The target was cytochrome C from Sphaerotilaceae.

Target sequence: MNTQKKRLRHSRSLWAALALLTAATAVSAREPFTPAELKSMEDKLTASVKRGYDMWYGARADMANNGLACANCHPDAAATNPQTFPKFLPVFNKVVPYRAMVNWCIENPQGGKALDINGDDMTALESYSFYLHKGVKIQTGLVTRQTSPPTPSSARGFDVKGTGIGFDK

Starting binder sequence: MSLRERLERLFDELKKDVSEKLKKIAKFIFDTILDIILNHIDEAEEYLKKIIKSNENNPELHKLFEKLFRRIFHDGFFDDVQ

Modelled complex:
Amino acid sequence: MNTQKKRLRHSRSLWAALALLTAATAVSAREPFTPAELKSMEDKLTASVKRGYDMWYGARADMANNGLACANCHPDAAATNPQTFPKFLPVFNKVVPYRAMVNWCIENPQGGKALDINGDDMTALESYSFYLHKGVKIQTGLVTRQTSPPTPSSARGFDVKGTGIGFDK
Amino acid sequence: MSLRERLERLFDELKKDVSEKLKKIAKFIFDTILDIILNHIDEAEEYLKKIIKSNENNPELHKLFEKLFRRIFHDGFFDDVQ
């Protein structure tokens, strides 16, 4: 009678331990994304890239006072080198993110109004630029050209391999 | 005269037909082209073709960089008069 109760309690403890282990793993482990979820994420990213392309080539009056777009200087996001940021830029006299340099180009060559650095417009421009530099290696501390004394656009290093896979234009 | 100085002189000649409002922007584009020519000449032709296309809706910039392209890559700019 005691031996049978010990086995029964031991069996219940084993099932309870298994239930706790499976519950703990289920709570701590994330479910993999389904193919449908991955597709939805990719579609949203592609939409941001396409919106970025439209902005890169479109002359918006709020981004420019001279009718120019990013593409007048940077077709296919050439010479933007987003893969090298963050980096020191003398025009800022500090280490800056890529988005700060995008706003510098909007405000100075284009004479427009800086974008909200956390806004969807800036994210779209960044999405386009990074998409075209997909697979380009990041070289920490390397500027690809002479930068002393640099101007913001013409004196920066240029990575001519930054065309990426290409987004349909 | 150095290659840089020759290219700068060519640009200065061609920009005379560009309105003053656009000369500063044209200079930004040219400085990038100059850097590519001096350091990556094999990629300069493709880059300048893209600049010409991306400026097709700005007649002054388009004409400027089309002339620059022709002078550099088709009119023997690198072949000095002997």
């Amino acid at each position: 009678m005691n031996t049978q109760k010990k086995r029964l309690r031991h069996s219940r403890s084993l099932w309870a331990a298994l239930a706790l282990l499976t519950a703990a793993t289920a709570v701590s482990a994330r479910e993999p994304f389904t193919p449908a979820e991955l597709k939805s994420m990719e579609d949203k990213l592609t939409a941001s890239v396409k919106r970025g392309y439209d902005m890169w080539y479109g002359a918006r009056a709020d981004m420019a006072n001279n009718g120019l777009a990013c593409a007048n200087c940077h077709p296919d996001a050439a010479a933007t080198n987003p893969q090298t940021f963050p980096k020191f830029l003398p025009v800022f006299n500090k280490v800056v993110p890529y988005r700060a340099m995008v706003n510098w180009c909007i405000e100075n060559p284009q004479g427009g109004k800086a974008l909200d650095i956390n806004g969807d417009d800036m994210t779209a421009l960044e999405s386009y630029s990074f998409y075209l530099h997909k697979g380009v290696k990041i070289q920490t501390g390397l500027v690809t050209r002479q930068t002393s004394p640099p101007t913001p656009s013409s004196a920066r290093g240029f990575d001519v391999k930054g065309t990426g896979i290409g987004f349909d234009k | 005269m150095s290659l840089r100085e020759r290219l700068e002189r060519l640009f200065d000649e061609l920009k005379k037909d560009v309105s003053e409002k656009l000369k500063k922007i044209a200079k930004f584009i040219f400085d990038t082209i100059l850097d590519i020519i001096l350091n990556h000449i094999d990629e300069a032709e493709e880059y300048l073709k893209k600049i010409i296309k991306s400026n097709e809706n700005n007649p002054e910039l388009h004409k400027l960089f089309e002339k620059l392209f022709r002078r550099i890559f088709h009119d023997g700019f690198f072949d000095d008069v002997q």

Every structure and binding outcome reported here was predicted by computation rather than measured.

The first design introduced L22Y and D31S into binder helix 2, where neither original residue had a stable target contact. Predicted recognition of the target was improved over the starting binder, and this design became the reference for comparison. The binder repositioned, Y22 grazed target N66, and S31 made no lasting contact, leaving the gain largely unexplained.

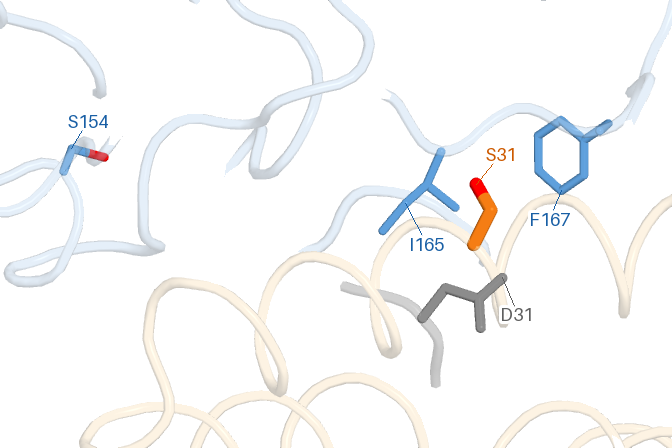
D31S near target S154, I165 and F167, with the old side chain in gray, the new one in orange and target residues in blue. Only one of the repeated predictions is pictured each time, with dashes for its possible hydrogen bonds; the text counts only contacts that most of the models share.

The next design combined F28H and I36V in helix 2, where F28 had rested against target W104 and P109, and I36 against P150. Set against the reference, its predicted binding was inferior. H28 met target C73 instead, V36 lost contact, and binder D35 left target T147. Reduced nonpolar contact may have been responsible, but neither substitution was isolated.

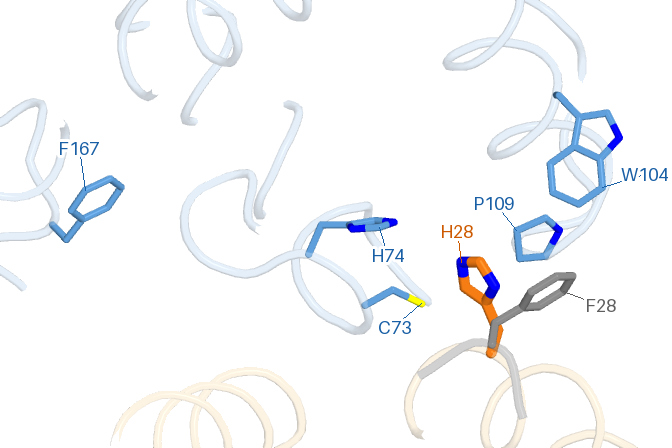
F28H with target C73, H74, W104 and P109.

R4I changed a helix 1 residue with no target contact, and E43T a helix 3 residue that brushed target P149 and P150. Under these substitutions, predicted affinity barely moved, and the reference was kept. Neither new residue engaged the target, and contacts gained and lost elsewhere may have balanced.

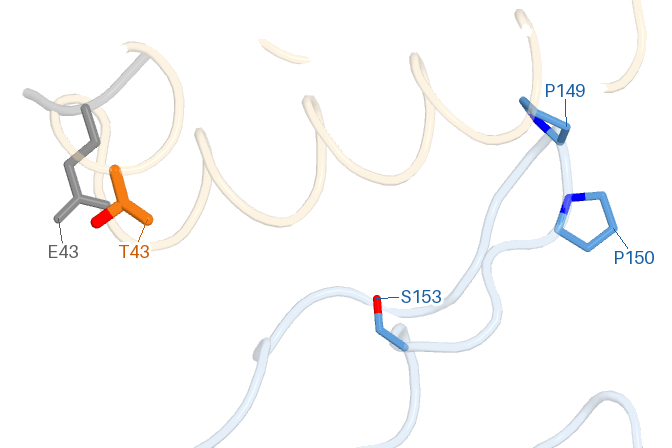
E43T near target P149, P150 and S153.

E56K and N58V altered the loop after helix 3, where E56 had no partner and N58 lightly touched target L68. In this variant, predicted recognition was improved, and it became the reference. K56 stayed free, while V58 skimmed target G67, L68 and N72. Binder N57 gained hydrogen bonds to target N72 and the G67 backbone, suggesting a better-seated loop.

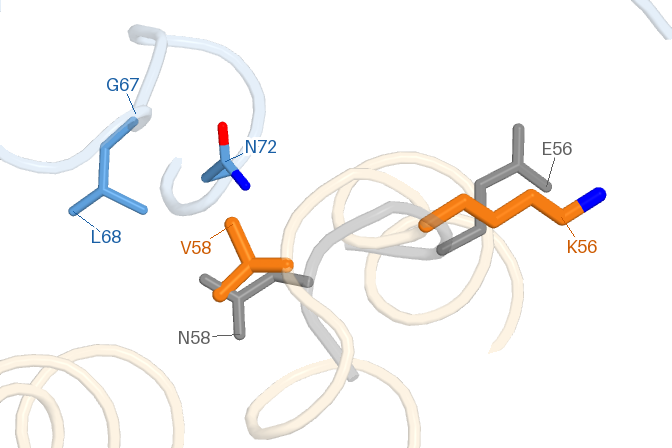
N58V and E56K near target G67, L68 and N72.

K50Y and I51E replaced two helix 3 residues that lay against target P75; K50 also formed a salt bridge with target D76. Compared with the reference, modelled binding was far inferior. Both new residues still met P75, and Y50 reached target F167, but the salt bridge was gone. A carboxylate in the nonpolar site of I51, near acidic D76, was a plausible cost.

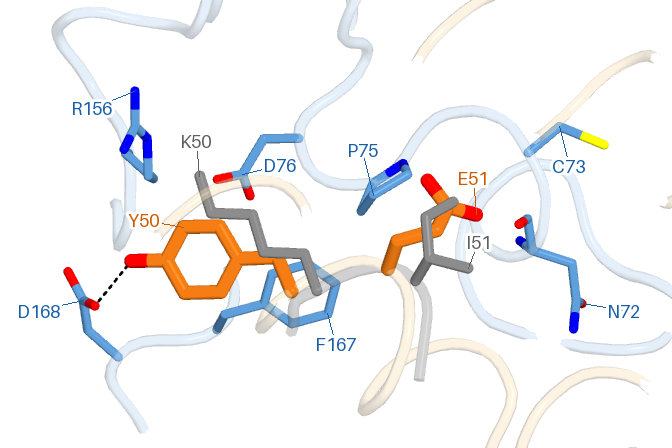
K50Y and I51E with target C73, P75, D76 and F167.

S54Y and N55F changed the end of helix 3. S54 had hydrogen-bonded to the target A71 backbone, and N55 to both the backbone and side chain of target N72. Predicted affinity moved sharply downward. Y54 leaned on target Y57 and A71, and F55 on L68 and N72, but those hydrogen bonds disappeared, as did the one from binder N57 to N72. Aromatic contact apparently could not replace this polar network.

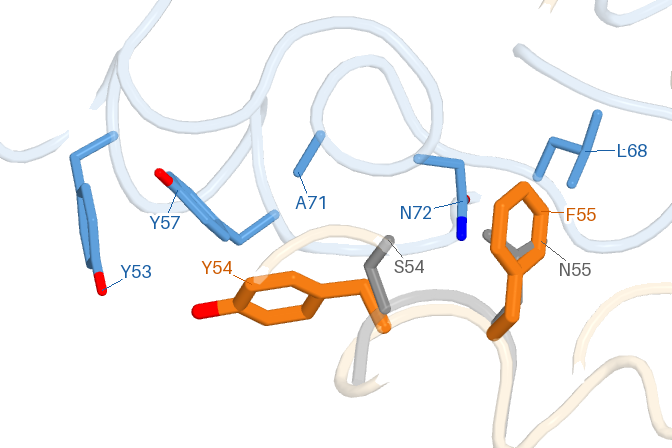
S54Y and N55F with target Y57, L68, A71 and N72, the old binder overlaid on the new pose.

The following design paired R4M, away from the interface, with K50F, at the lysine contacting target P75 and D76. Predicted recognition was much poorer than in the reference. M4 remained free, and F50 met target P75, R156 and F167 but could not bond to D76. Binder F28 also left target C73 and H74 for W104 and P109, so the loss may have reflected wider rearrangement as well as the missing salt bridge.

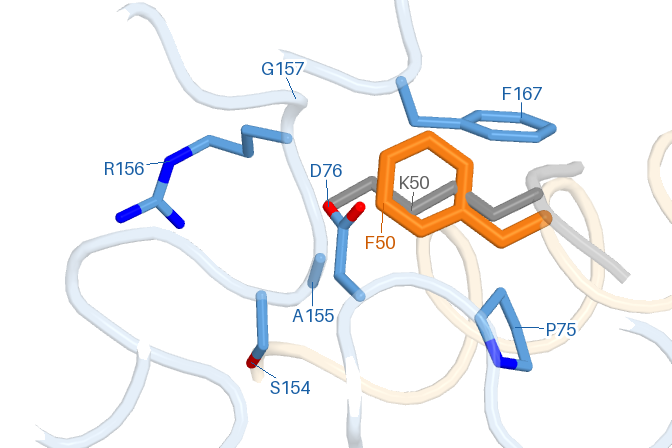
K50F with target P75, D76, R156 and F167.

F28W and I51K replaced binder residues that contacted target C73 and H74, and target P75, respectively. Against the reference, computed binding was inferior. W28 moved to target P109 and P149, while K51 kept P75 and hydrogen-bonded to the C73 backbone. Tryptophan may have been too bulky, or lysine costly to bury.

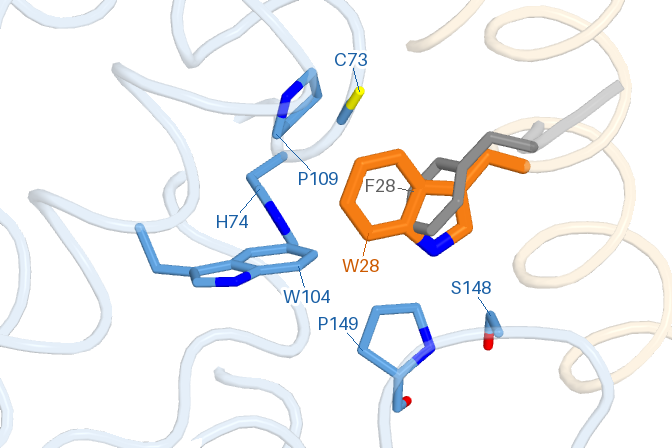
F28W with target C73, H74, P109 and P149.

I25A shortened a helix 2 residue resting on target L68. It came with E43D and, in binder helix 4, H74E, both at positions without target contact. Predicted affinity moved upward, and this design became the reference. A25 lightly touched target L68, C73 and P109, while D43 and E74 stayed free. Binder Y22 now met L68, F28 traded C73 for target W104, and the K21 backbone bonded to target N66. The smaller alanine possibly let helix 2 settle differently, although it was not tested alone.

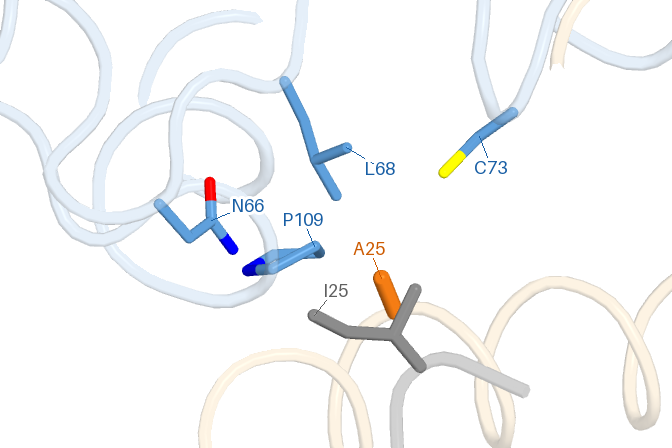
I25A with target N66, L68, C73 and P109.

K50Y was then combined with S54E. Both original residues touched target P75, with K50 paired to D76 and S54 bonded to the A71 backbone. Predicted recognition was about equal to that of the reference, which was retained. E54 kept only P75, while Y50 contacted target P75 and F167 and hydrogen-bonded to D76, perhaps compensating. This tolerance cast suspicion on I51E in the earlier K50Y design, although the reference had since changed.

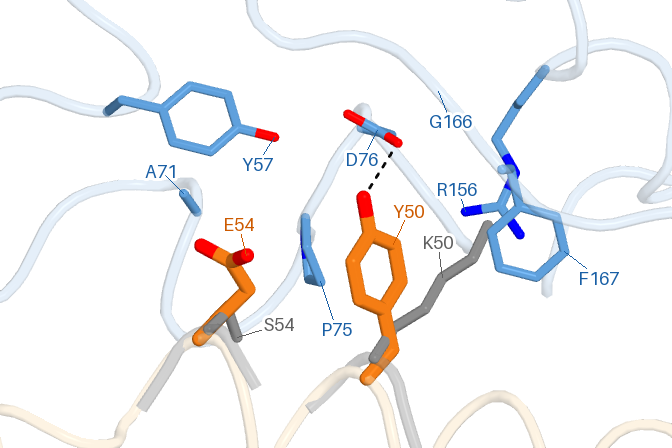
K50Y and S54E with target A71, P75, D76 and F167.

Another design joined K50Y, again removing the salt bridge to target D76, with K53V, at a helix 3 residue that grazed target D168. Its modelled binding was essentially indistinguishable from the reference, and it was not adopted. Y50 held only target P75, and V53 had no partner. A bond to D76 thus seemed dispensable in this background.

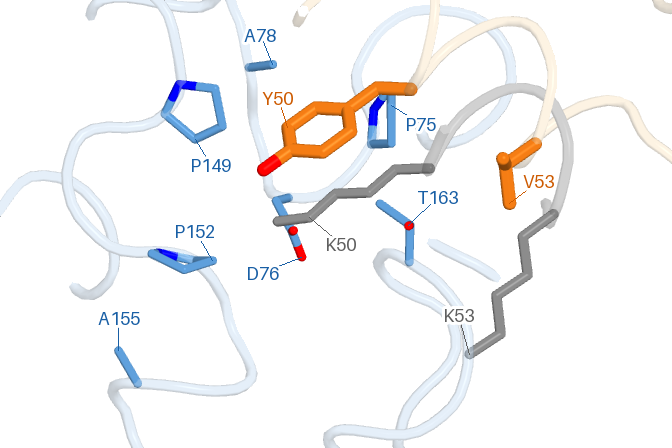
K50Y and K53V near target P75, D76 and A78.

K21E, I29V and K50R changed binder residues that respectively made a backbone hydrogen bond to target N66, touched C73, and engaged P75 and D76. Predicted affinity hardly moved, so the reference stood. All these contacts survived, probably because the first required no particular side chain and the other substitutions were conservative. R50 also reached target V160, without evident benefit.

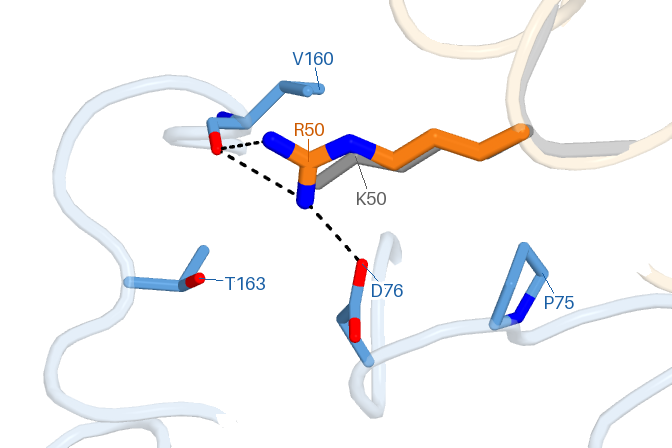
K50R with target P75, D76 and V160, the old binder overlaid on the new pose.

F28H returned alongside R4E; F28 lay against target W104 and P109, and R4 had no contact. In this variant, predicted recognition was improved, and it became the reference. E4 stayed free. H28 kept both partners, added target C73 and hydrogen-bonded to target H74, while binder K24 and A25 gained target N108 and P109, respectively. Unlike in the earlier F28H design, histidine supplied both ring contact and a polar bond, which may explain the difference, though R4E could have contributed.

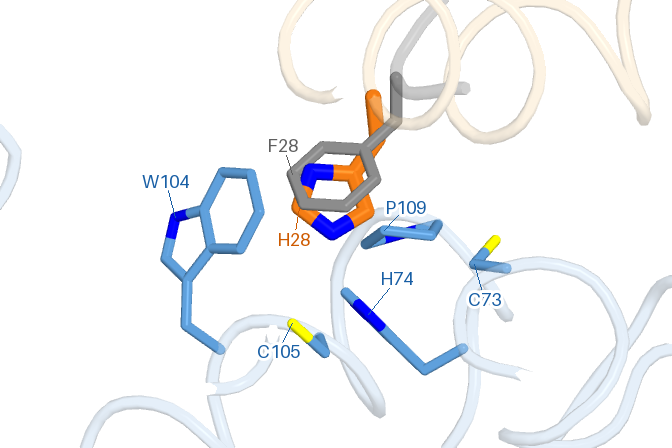
F28H with target C73, H74, W104 and P109.

I29T in helix 2 and L61N in helix 4 replaced residues resting on target C73 and L68, respectively. Set against the reference, predicted binding was inferior. T29 retained C73, but N61 scarcely reached L68, and binder K21 lost its bond to target N66. Polar side chains probably covered these hydrophobic residues less well, despite a new bond from binder T32 to the C73 backbone.

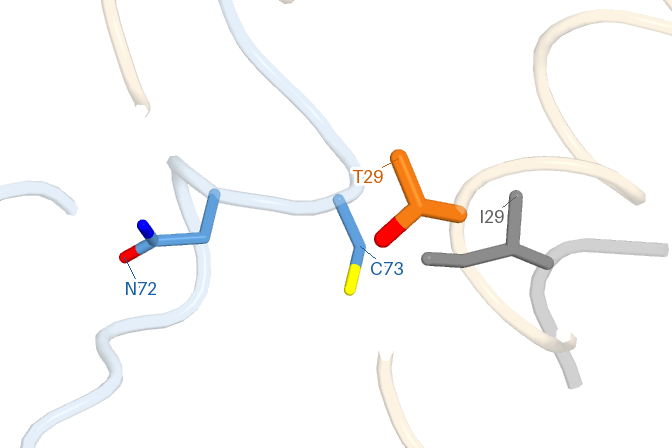
I29T with target N72 and C73.

K24P and D35E altered helix 2, where K24 touched target N108 and D35 had no stable partner. Expected affinity stayed about level, and the reference was kept. P24 brushed target N108 and P109, and E35 brushed Q146, P152 and S153, suggesting that both positions were peripheral.

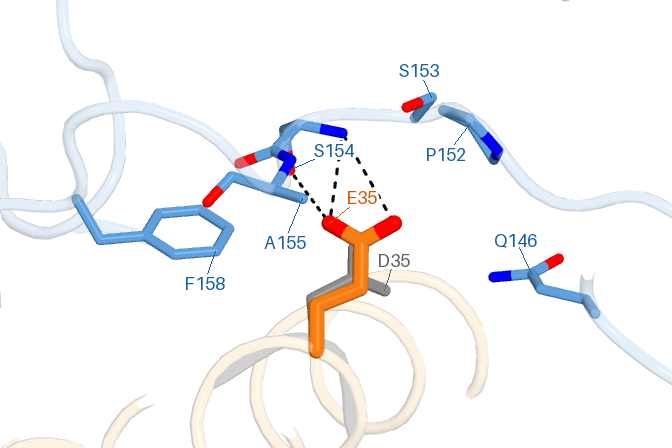
D35E near target Q146, P152 and S153, the old binder overlaid on the new pose.

K24I, H28V and I36M were made together. K24 had touched target N108, H28 had engaged C73, H74, W104 and P109, and I36 had grazed A79. Predicted recognition roughly equalled that of the reference, which remained in place. V28 kept only W104 and P109, and M36 was free. I24 contacted both N108 and P109, perhaps offsetting the lost hydrogen bond.

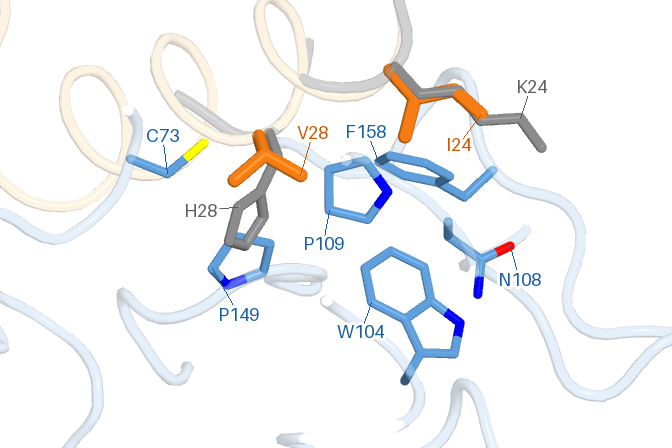
H28V and K24I with target C73, W104, N108 and P109.

K50A and S54I replaced the binder residues bonded to target D76 and the A71 backbone. Computed binding was much like that of the reference, and the design was set aside. A50 still touched target P75, while I54 spread across Y57, A71, N72 and P75. Added nonpolar contact may have made up for the two lost bonds.

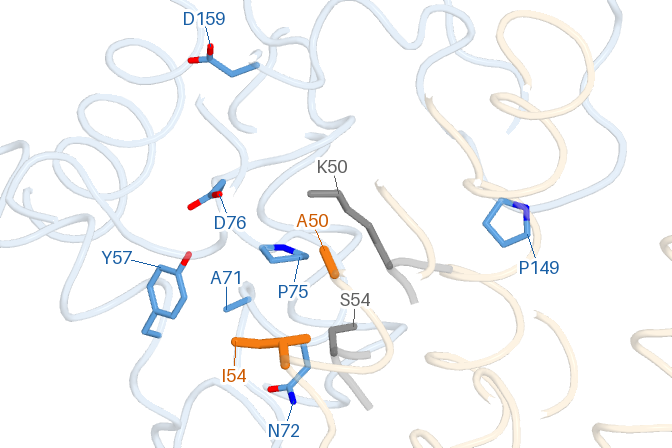
S54I and K50A with target Y57, A71, N72, P75 and D76.

K50D and S54T changed the same two partners of target D76 and A71. Predicted affinity showed little movement, and the reference was retained. T54 preserved the hydroxyl bond to the A71 backbone and touched target N72 and P75. D50 kept P75 but placed a like charge beside D76, again suggesting that the salt bridge contributed little here.

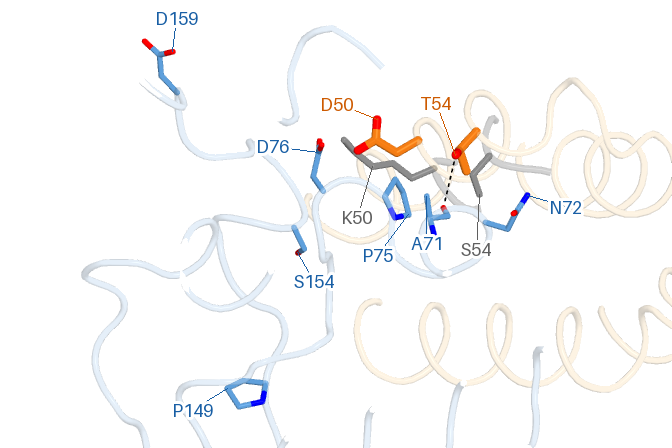
S54T and K50D with target A71, N72, P75 and D76.

The best design overall was the R4E and F28H variant, which also carried L22Y, I25A, D31S, E43D, E56K, N58V and H74E. Its interface was modelled with confidence, and its predicted binding was far better than that of the starting binder.

Final binder sequence: MSLEERLERLFDELKKDVSEKYKKAAKHIFSTILDIILNHIDDAEEYLKKIIKSNKNVPELHKLFEKLFRRIFEDGFFDDVQ

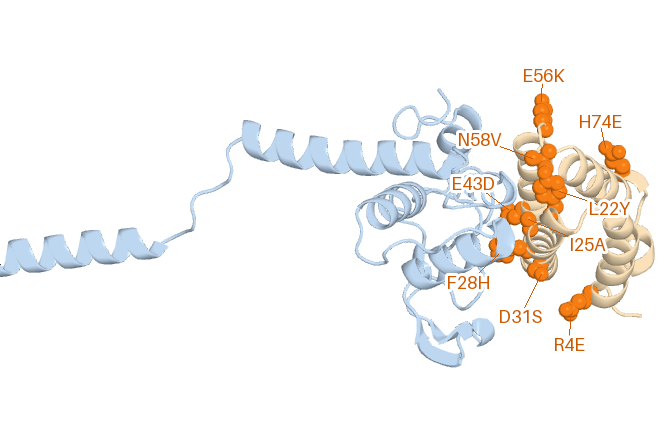
The final complex, with the target in pale blue, the binder in pale orange and side chains that differ from the start as orange spheres.

The predictions favored a binder that covered the target's hydrophobic residues while hydrogen-bonding to its exposed backbone. Binder Y22, V58 and L61 covered target L68, a small A25 sat against P109, and I29 and I51 covered C73, with I51 also on P75. Position 28 suited a moderately sized side chain against target W104 and P109, with histidine adding a bond to target H74. The polar anchors were binder N55 to target N72, and Y47, S54 and the K21 backbone to target C73, A71 and N66, respectively. Binder positions 24, 50 and 54 accepted varied side chains in the later references. The changes to avoid, each seen only in combination, were charge at 51, paired aromatics at 54 and 55, paired polar residues at 29 and 61, tryptophan at 28 and phenylalanine at 50.